Side-chain choices in a minibinder against a PTS transporter EIIB subunit

The site on the EIIB subunit of a Motilimonas PTS transporter posed a mixed chemical problem. It was largely loop, with hydrophobic side chains lying among amides, basic residues and exposed backbone. A binder had to cover the greasy parts without leaving polar groups buried and unpaired.

Target sequence: MIKQLATETIALLGGSDNITEIDHCITRVRIKVADYAKVDFPQLSKEYDSAVKGVVEGSVHLVVNQYKHDFTTGDIATELKALKG

Starting binder, 93 residues: PRLILRKNGVYLWEVSEGEFYFVFRDKDGNKIVLRYEFVISQFGIPPSVAKNPKAVFDAFVKAMKEDPDQFGLDGPPEEDEEPDYDFYKYFNQ

The two are predicted to dock like this:
Amino acid sequence: MIKQLATETIALLGGSDNITEIDHCITRVRIKVADYAKVDFPQLSKEYDSAVKGVVEGSVHLVVNQYKHDFTTGDIATELKALKG
Amino acid sequence: PRLILRKNGVYLWEVSEGEFYFVFRDKDGNKIVLRYEFVISQFGIPPSVAKNPKAVFDAFVKAMKEDPDQFGLDGPPEEDEEPDYDFYKYFNQ
């Protein structure tokens, strides 16, 4: 199921071409996008515990409350990187 | 369910016998709940230390102070005056 979530996440971030960086910390998947207008923040906030803009231009932070999930932020970041190419 | 330890905005709750969770709020106010086993694994805590929840809790708080960004924090956590939660308020999402 993590692969399906990662696929949906890429679409909600505006597609692979809109994603410029993918990283993570213990609690967040940290994404950079080229165009915020292509990002579906409301739907991302339904799939993740929260989806917010970071301080840096183009940053999108996906908050993952680990106890609700069988995956870590590192797991999803790895899948996103693999799918992005 | 009962509060075992509290320090610097971090709480260790025992939900049932031997079932522990780390609880805190990030810089955006999100409730973060981490399973004890996840923390053990994430920090590479050896089994001998993992049997001591106090030692694991102290290591967790120390790591949070040293690298707040890894926990979604803006800076080192501040001391809380009162417990913010009980089991029913917190785990009744």

All structures and changes in binding below came from computation, not experiment. Every mutation was in the binder, and each mutant was compared with the template, meaning the best design up to that point.

1. Lys27 to Met, Val33 to Leu and Arg35 to Glu left predicted binding about unchanged. In a binder loop, Met27 replaced a like-charge approach to target Arg28 with packing. On strand 4, Leu33 lost a backbone hydrogen bond to target Tyr67, and Glu35 held target Gln66 but let go of Tyr67. Gains and losses may have cancelled, and the starting design remained the template.

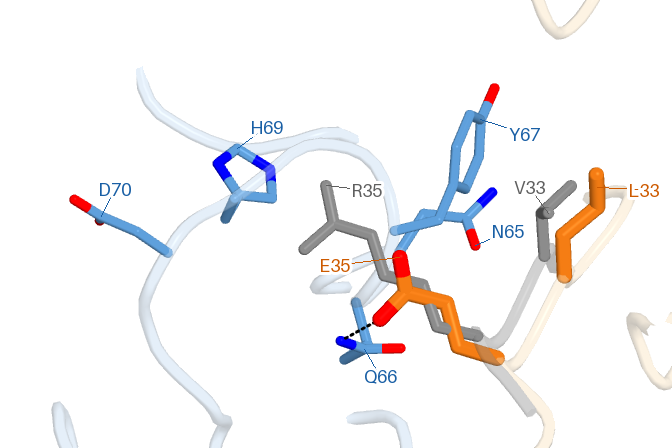
Val33 to Leu and Arg35 to Glu near target Asn65, Gln66 and Tyr67, with old side chains gray, new ones orange and target residues blue. The close-ups each come from a single predicted structure, whose polar contacts are dashed; the text goes by what most predictions agree on, which may be fewer bonds.

2. With Asp26 to Tyr and Asn30 to Pro, computed binding went down. Tyr26, on strand 3, hydrogen-bonded to target Thr27 and Arg28, but the salt bridges from binder Asp26 and Asp28 to that arginine both disappeared. Pro30 only grazed target Val63, against which Asn30 had packed. Either loss could have outweighed the new contacts.

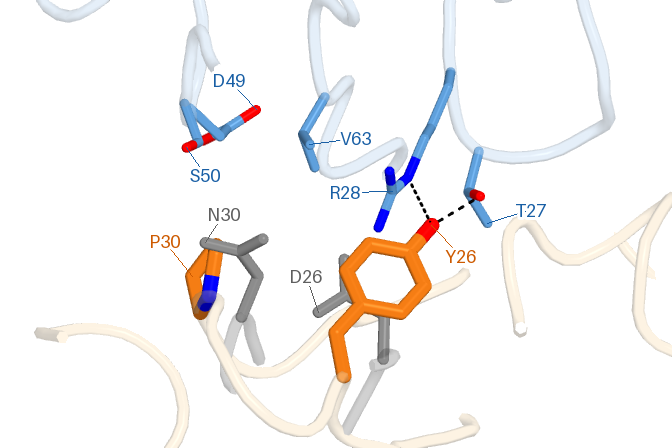
Asp26 to Tyr and Asn30 to Pro beside target Thr27, Arg28, Ser50 and Val63.

3. Leu34 to Glu with Gln70 to Met ranked far lower, and no reliable complex was predicted. Leu34 had sat on strand 4 at the fringe of target Ile26 and Gln66, while loop residue Gln70 had packed on target Cys25 and Ile26 and paired with the Ile26 backbone. A carboxylate near that hydrophobic side chain was plausibly costly, but the two mutations were not separated.

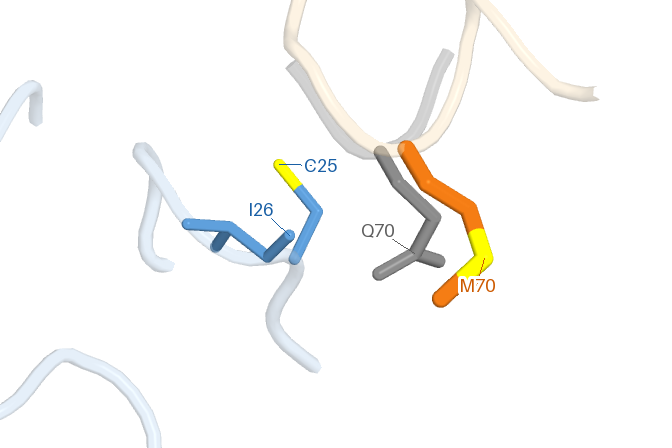
Gln70 to Met, laid onto the template's pose, with target Cys25 and Ile26.

4. Leu34 to Tyr alone was computed to be strongly unfavorable. The tyrosine packed on target Ile26 and Gln66 and hydrogen-bonded to the Ile26 backbone, which looked like progress locally. However, Phe38 and Gln42 on binder helix 1 both lost their packing on Ile26, suggesting that the larger ring crowded out its neighbors.

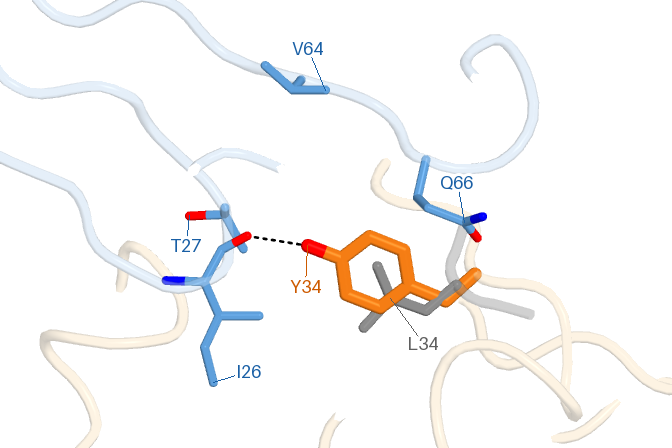
Leu34 to Tyr among target Ile26, Thr27, Val64 and Gln66.

5. Tyr21 to Phe made no real difference to predicted binding. Either ring packed on target Tyr67 from strand 3, so the hydroxyl appeared dispensable. The template stayed as it was.

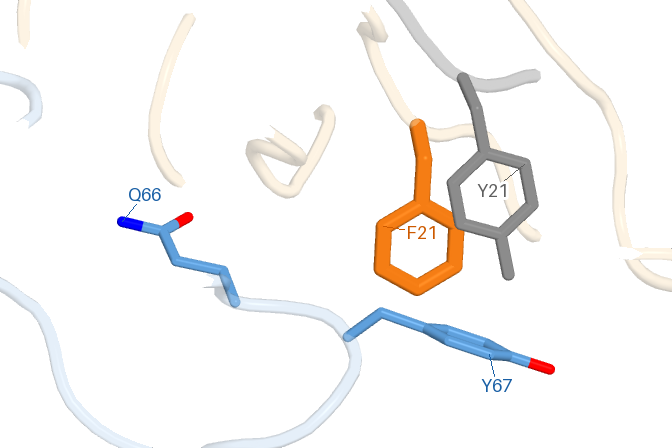
Tyr21 to Phe next to target Gln66 and Tyr67.

6. The mutant combining Val33 to Pro, Phe71 to Trp and Gln93 to Glu ranked much lower, without a trustworthy pose. Val33 had made backbone hydrogen bonds to target Asn65 and Tyr67, loop residue Phe71 had packed on target Ile26, and terminal Gln93 had hydrogen-bonded to target Lys68. With three contact points altered at once, no single mutation could be blamed.

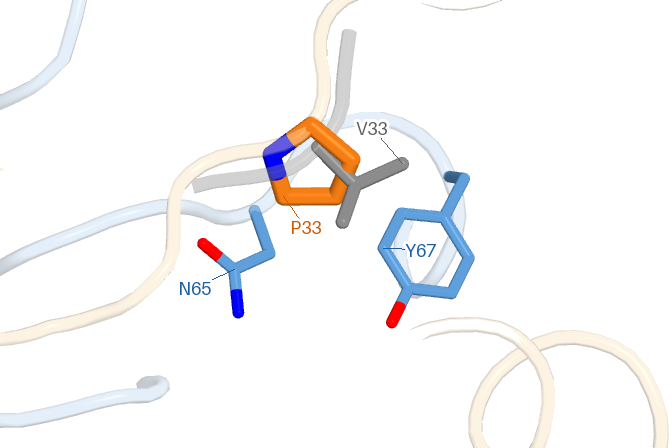
Val33 to Pro beside target Asn65 and Tyr67.

7. Predicted binding was improved by Asp28 to Ser, Asn30 to Gln and Val33 to Pro, and this became the template. Ser28 traded the salt bridge with target Arg28 for a hydrogen bond, and the longer Gln30 reached target Ser50 while still packing on Val63. Pro33, which lacks an amide hydrogen, gave up the backbone bonds but packed on target Asn65 and Tyr67. Binder Leu34 also settled against target Ile26 and Gln66. The credit belonged to the set, though proline was evidently tolerable here.

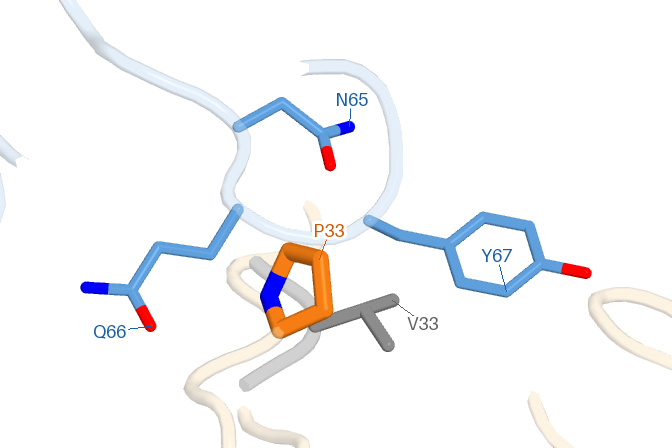
Val33 to Pro with target Asn65, Gln66 and Tyr67.

8. Pro33 to Leu sent computed binding sharply down. Backbone hydrogen bonds formed to target Asn65 and Gln66, yet binder Phe24, Tyr90 and Phe91 lost their contacts with target Thr27, Asn65 and Tyr67, respectively. Leucine's bulk may have displaced the binder's C-terminal helix, although it had been tolerated among the mutations of mutant 1.

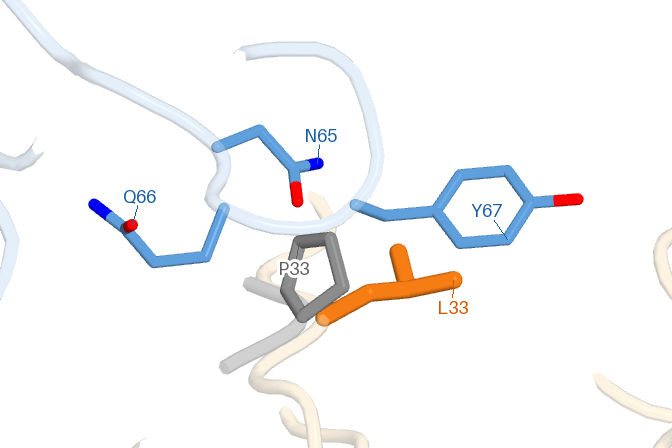
Pro33 to Leu against target Asn65, Gln66 and Tyr67.

9. Pro33 to Thr was computed to be favorable and was carried forward. Threonine made the same backbone bonds as leucine, and its side chain also hydrogen-bonded to the backbone of target Gln66 and Tyr67. The Phe24 and Tyr90 contacts again went, but binder Phe91 stayed on Tyr67 and Val15 joined it. A compact side chain with a hydroxyl seemed well matched to this exposed backbone.

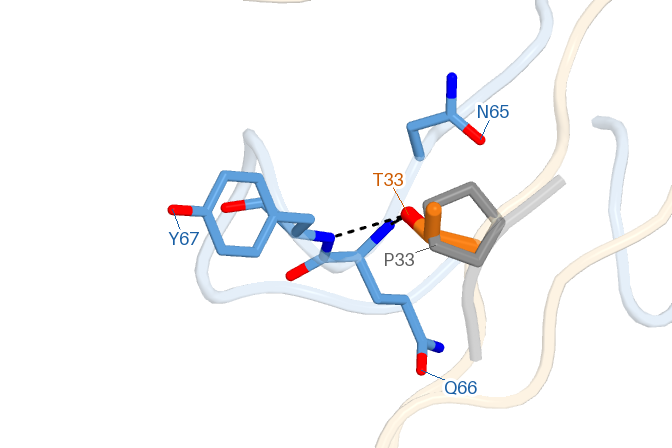
Pro33 to Thr against target Asn65, Gln66 and Tyr67.

10. Gln42 to Met ranked far below the template and gave no dependable pose. Gln42 had packed on target Ile26 from helix 1, a job methionine might have been expected to manage. That contact did not explain so large a drop.

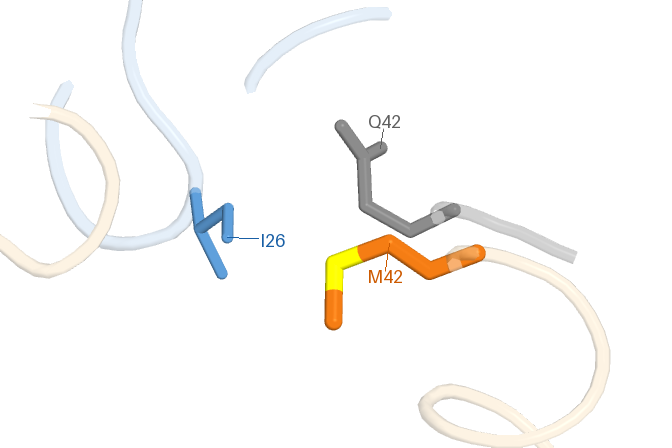
Gln42 to Met beside target Ile26.

11. Tyr21 to Phe together with Thr33 to Val greatly reduced predicted binding. Phe21 still packed on target Tyr67. Valine, nearly threonine's shape but without the hydroxyl, kept backbone bonds while losing the side-chain bonds to target Gln66 and Tyr67. Binder Val15 and Leu34 lost their packing too. Since Phe21 had been neutral earlier, Val33 was the likelier cause.

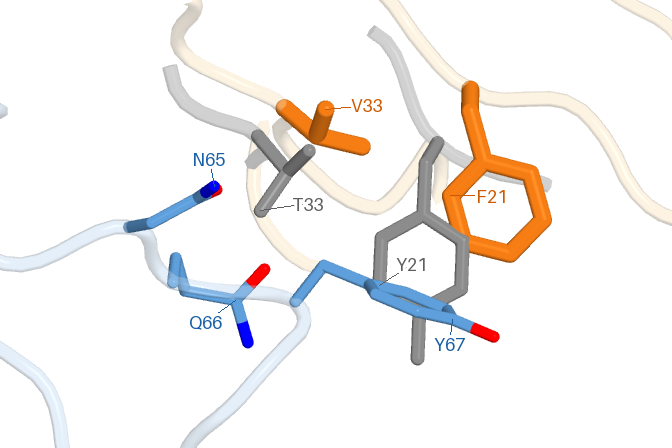
Thr33 to Val and Tyr21 to Phe around target Asn65, Gln66 and Tyr67.

12. For Phe87 to Tyr plus Phe91 to Tyr, computed binding fell steeply and the pose was uncertain. Both helix 4 rings had packed on target Tyr67, with Phe91 also touching target Asn65 and Lys68. An added hydroxyl may have found no partner there, but which ring mattered was unresolved.

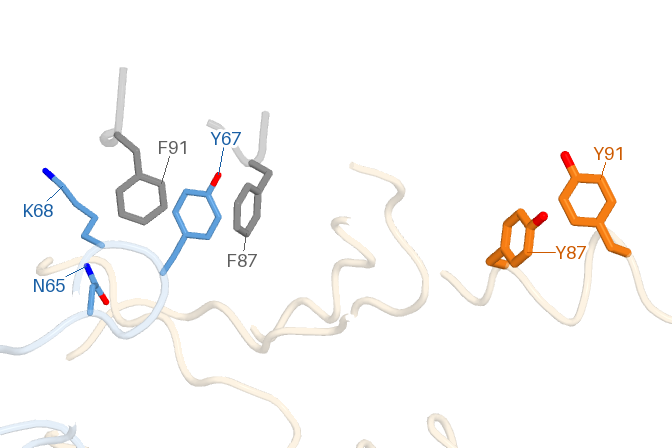
Phe87 to Tyr and Phe91 to Tyr, laid onto the template's pose, with target Asn65, Tyr67 and Lys68.

13. Ser28 to Tyr with Gln70 to Leu was computed to be highly unfavorable, yielding no convincing complex. Ser28 had only brushed target Arg28 in this template, whereas Gln70 lay against target Cys25 and Ile26. As in mutant 3, a hydrophobic replacement for Gln70 accompanied a large drop, but again a second mutation clouded the reading.

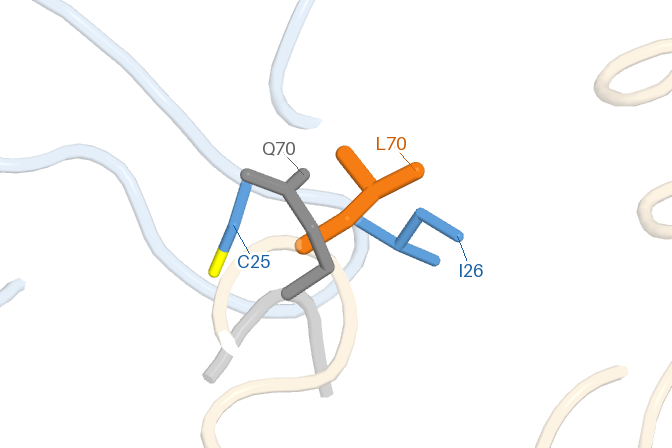
Gln70 to Leu next to target Cys25 and Ile26.

14. Tyr21 to Phe with Phe87 to Asp ranked higher and became the template. Phe21 packed on target Gln66 as well as Tyr67, while Asp87 made no lasting target contact. Binder Tyr90 now packed on target Tyr67 and Lys68, and Phe91 gained a backbone hydrogen bond to Tyr67. Removing one ring may have let helix 4 seat better, although Asp87 was never tested alone.

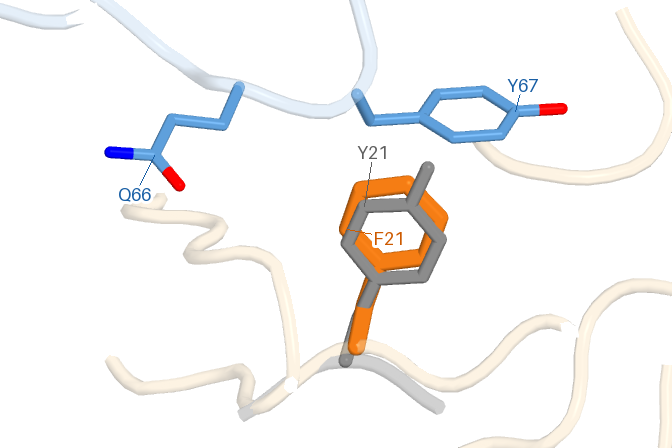
Tyr21 to Phe beside target Gln66 and Tyr67.

15. After Phe38 to Tyr, predicted binding was essentially unchanged. Both rings packed on target Ile26, Gln66 and Thr72, so this helix 1 position apparently had room for a hydroxyl but little use for one. The template kept Phe38.

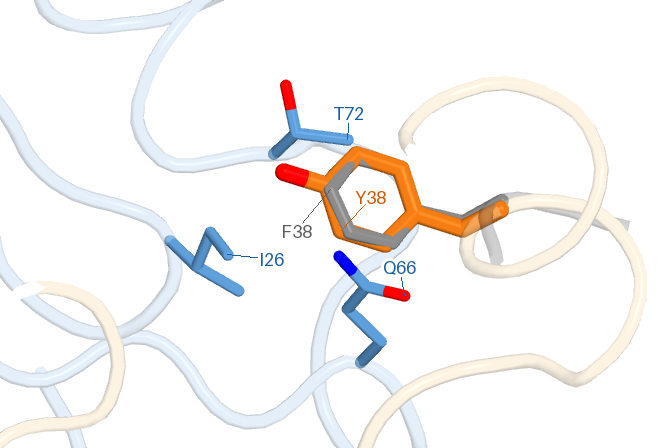
Phe38 to Tyr among target Ile26, Gln66 and Thr72.

16. Thr33 to Val combined with Phe38 to Tyr ranked far lower. Tyr38 kept its packing and added a hydrogen bond to the target Ile26 backbone. Val33 lost the side-chain bonds to the target Gln66 and Tyr67 backbone, along with packing on Tyr67. Because Tyr38 alone had been neutral on this same template, the comparison pointed to the missing threonine hydroxyl.

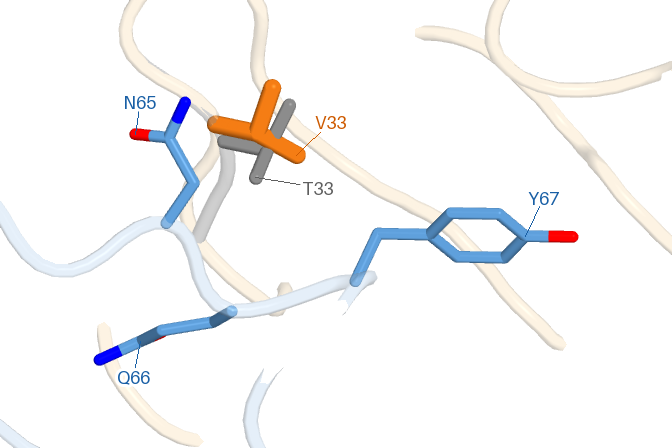
Thr33 to Val against target Asn65, Gln66 and Tyr67.

17. Thr33 to Val and Tyr90 to Phe reduced predicted binding severely, leaving no credible pose. Each removed a hydroxyl, one from the residue bonded to the target Gln66 and Tyr67 backbone, the other from a ring packed on target Tyr67 and Lys68. The result fitted the earlier drops with Val33, so it said little about Phe90.

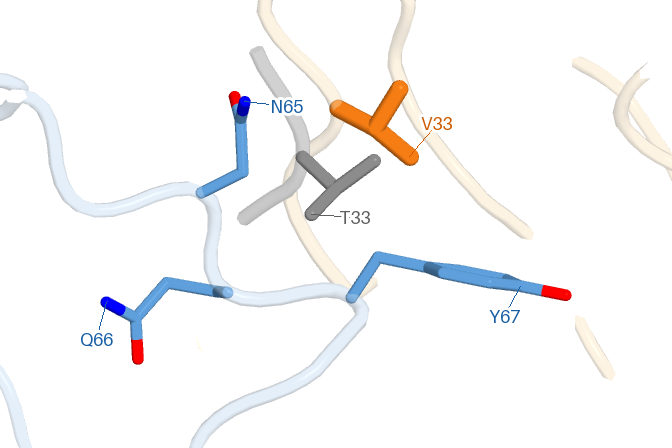
Thr33 to Val near target Asn65, Gln66 and Tyr67.

The best design overall was mutant 14, which ranked far higher than the start and had a confidently predicted interface. It carried Tyr21 to Phe, Asp28 to Ser, Asn30 to Gln, Val33 to Thr and Phe87 to Asp.

Final sequence: PRLILRKNGVYLWEVSEGEFFFVFRDKSGQKITLRYEFVISQFGIPPSVAKNPKAVFDAFVKAMKEDPDQFGLDGPPEEDEEPDYDDYKYFNQ

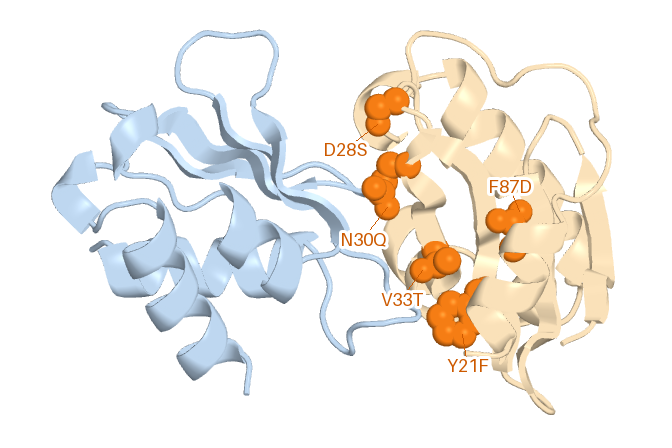
The whole final complex, with the target pale blue, the binder pale orange and side chains that differ from the start as orange spheres.

The predictions favored a binder that gripped two target loops. Along target Asn65 to Tyr67, binder residues 31, 33 and 35 supplied backbone hydrogen bonds, and the clearest preference was for threonine at 33, small and able to bond through its hydroxyl. Target Tyr67 was best covered by binder Val15 and the rings at 21, 90 and 91, with no ring needed at 87. Target Ile26 was enclosed by binder Leu34, Phe38, Gln42, Phe43, Gln70 and Phe71, with either Phe or Tyr acceptable at 38. At the edges, binder Gln30 packed on target Ser50 and Val63, and binder Asp69 paired with target Arg30.

The predictions argued against tyrosine at 34, methionine at 42 and giving up Thr33 for a purely hydrophobic side chain. Less certainly, they discouraged replacing Gln70 or putting tyrosine at both 87 and 91. A new contact at the mutated residue was no guarantee of better predicted binding when its neighbors lost theirs.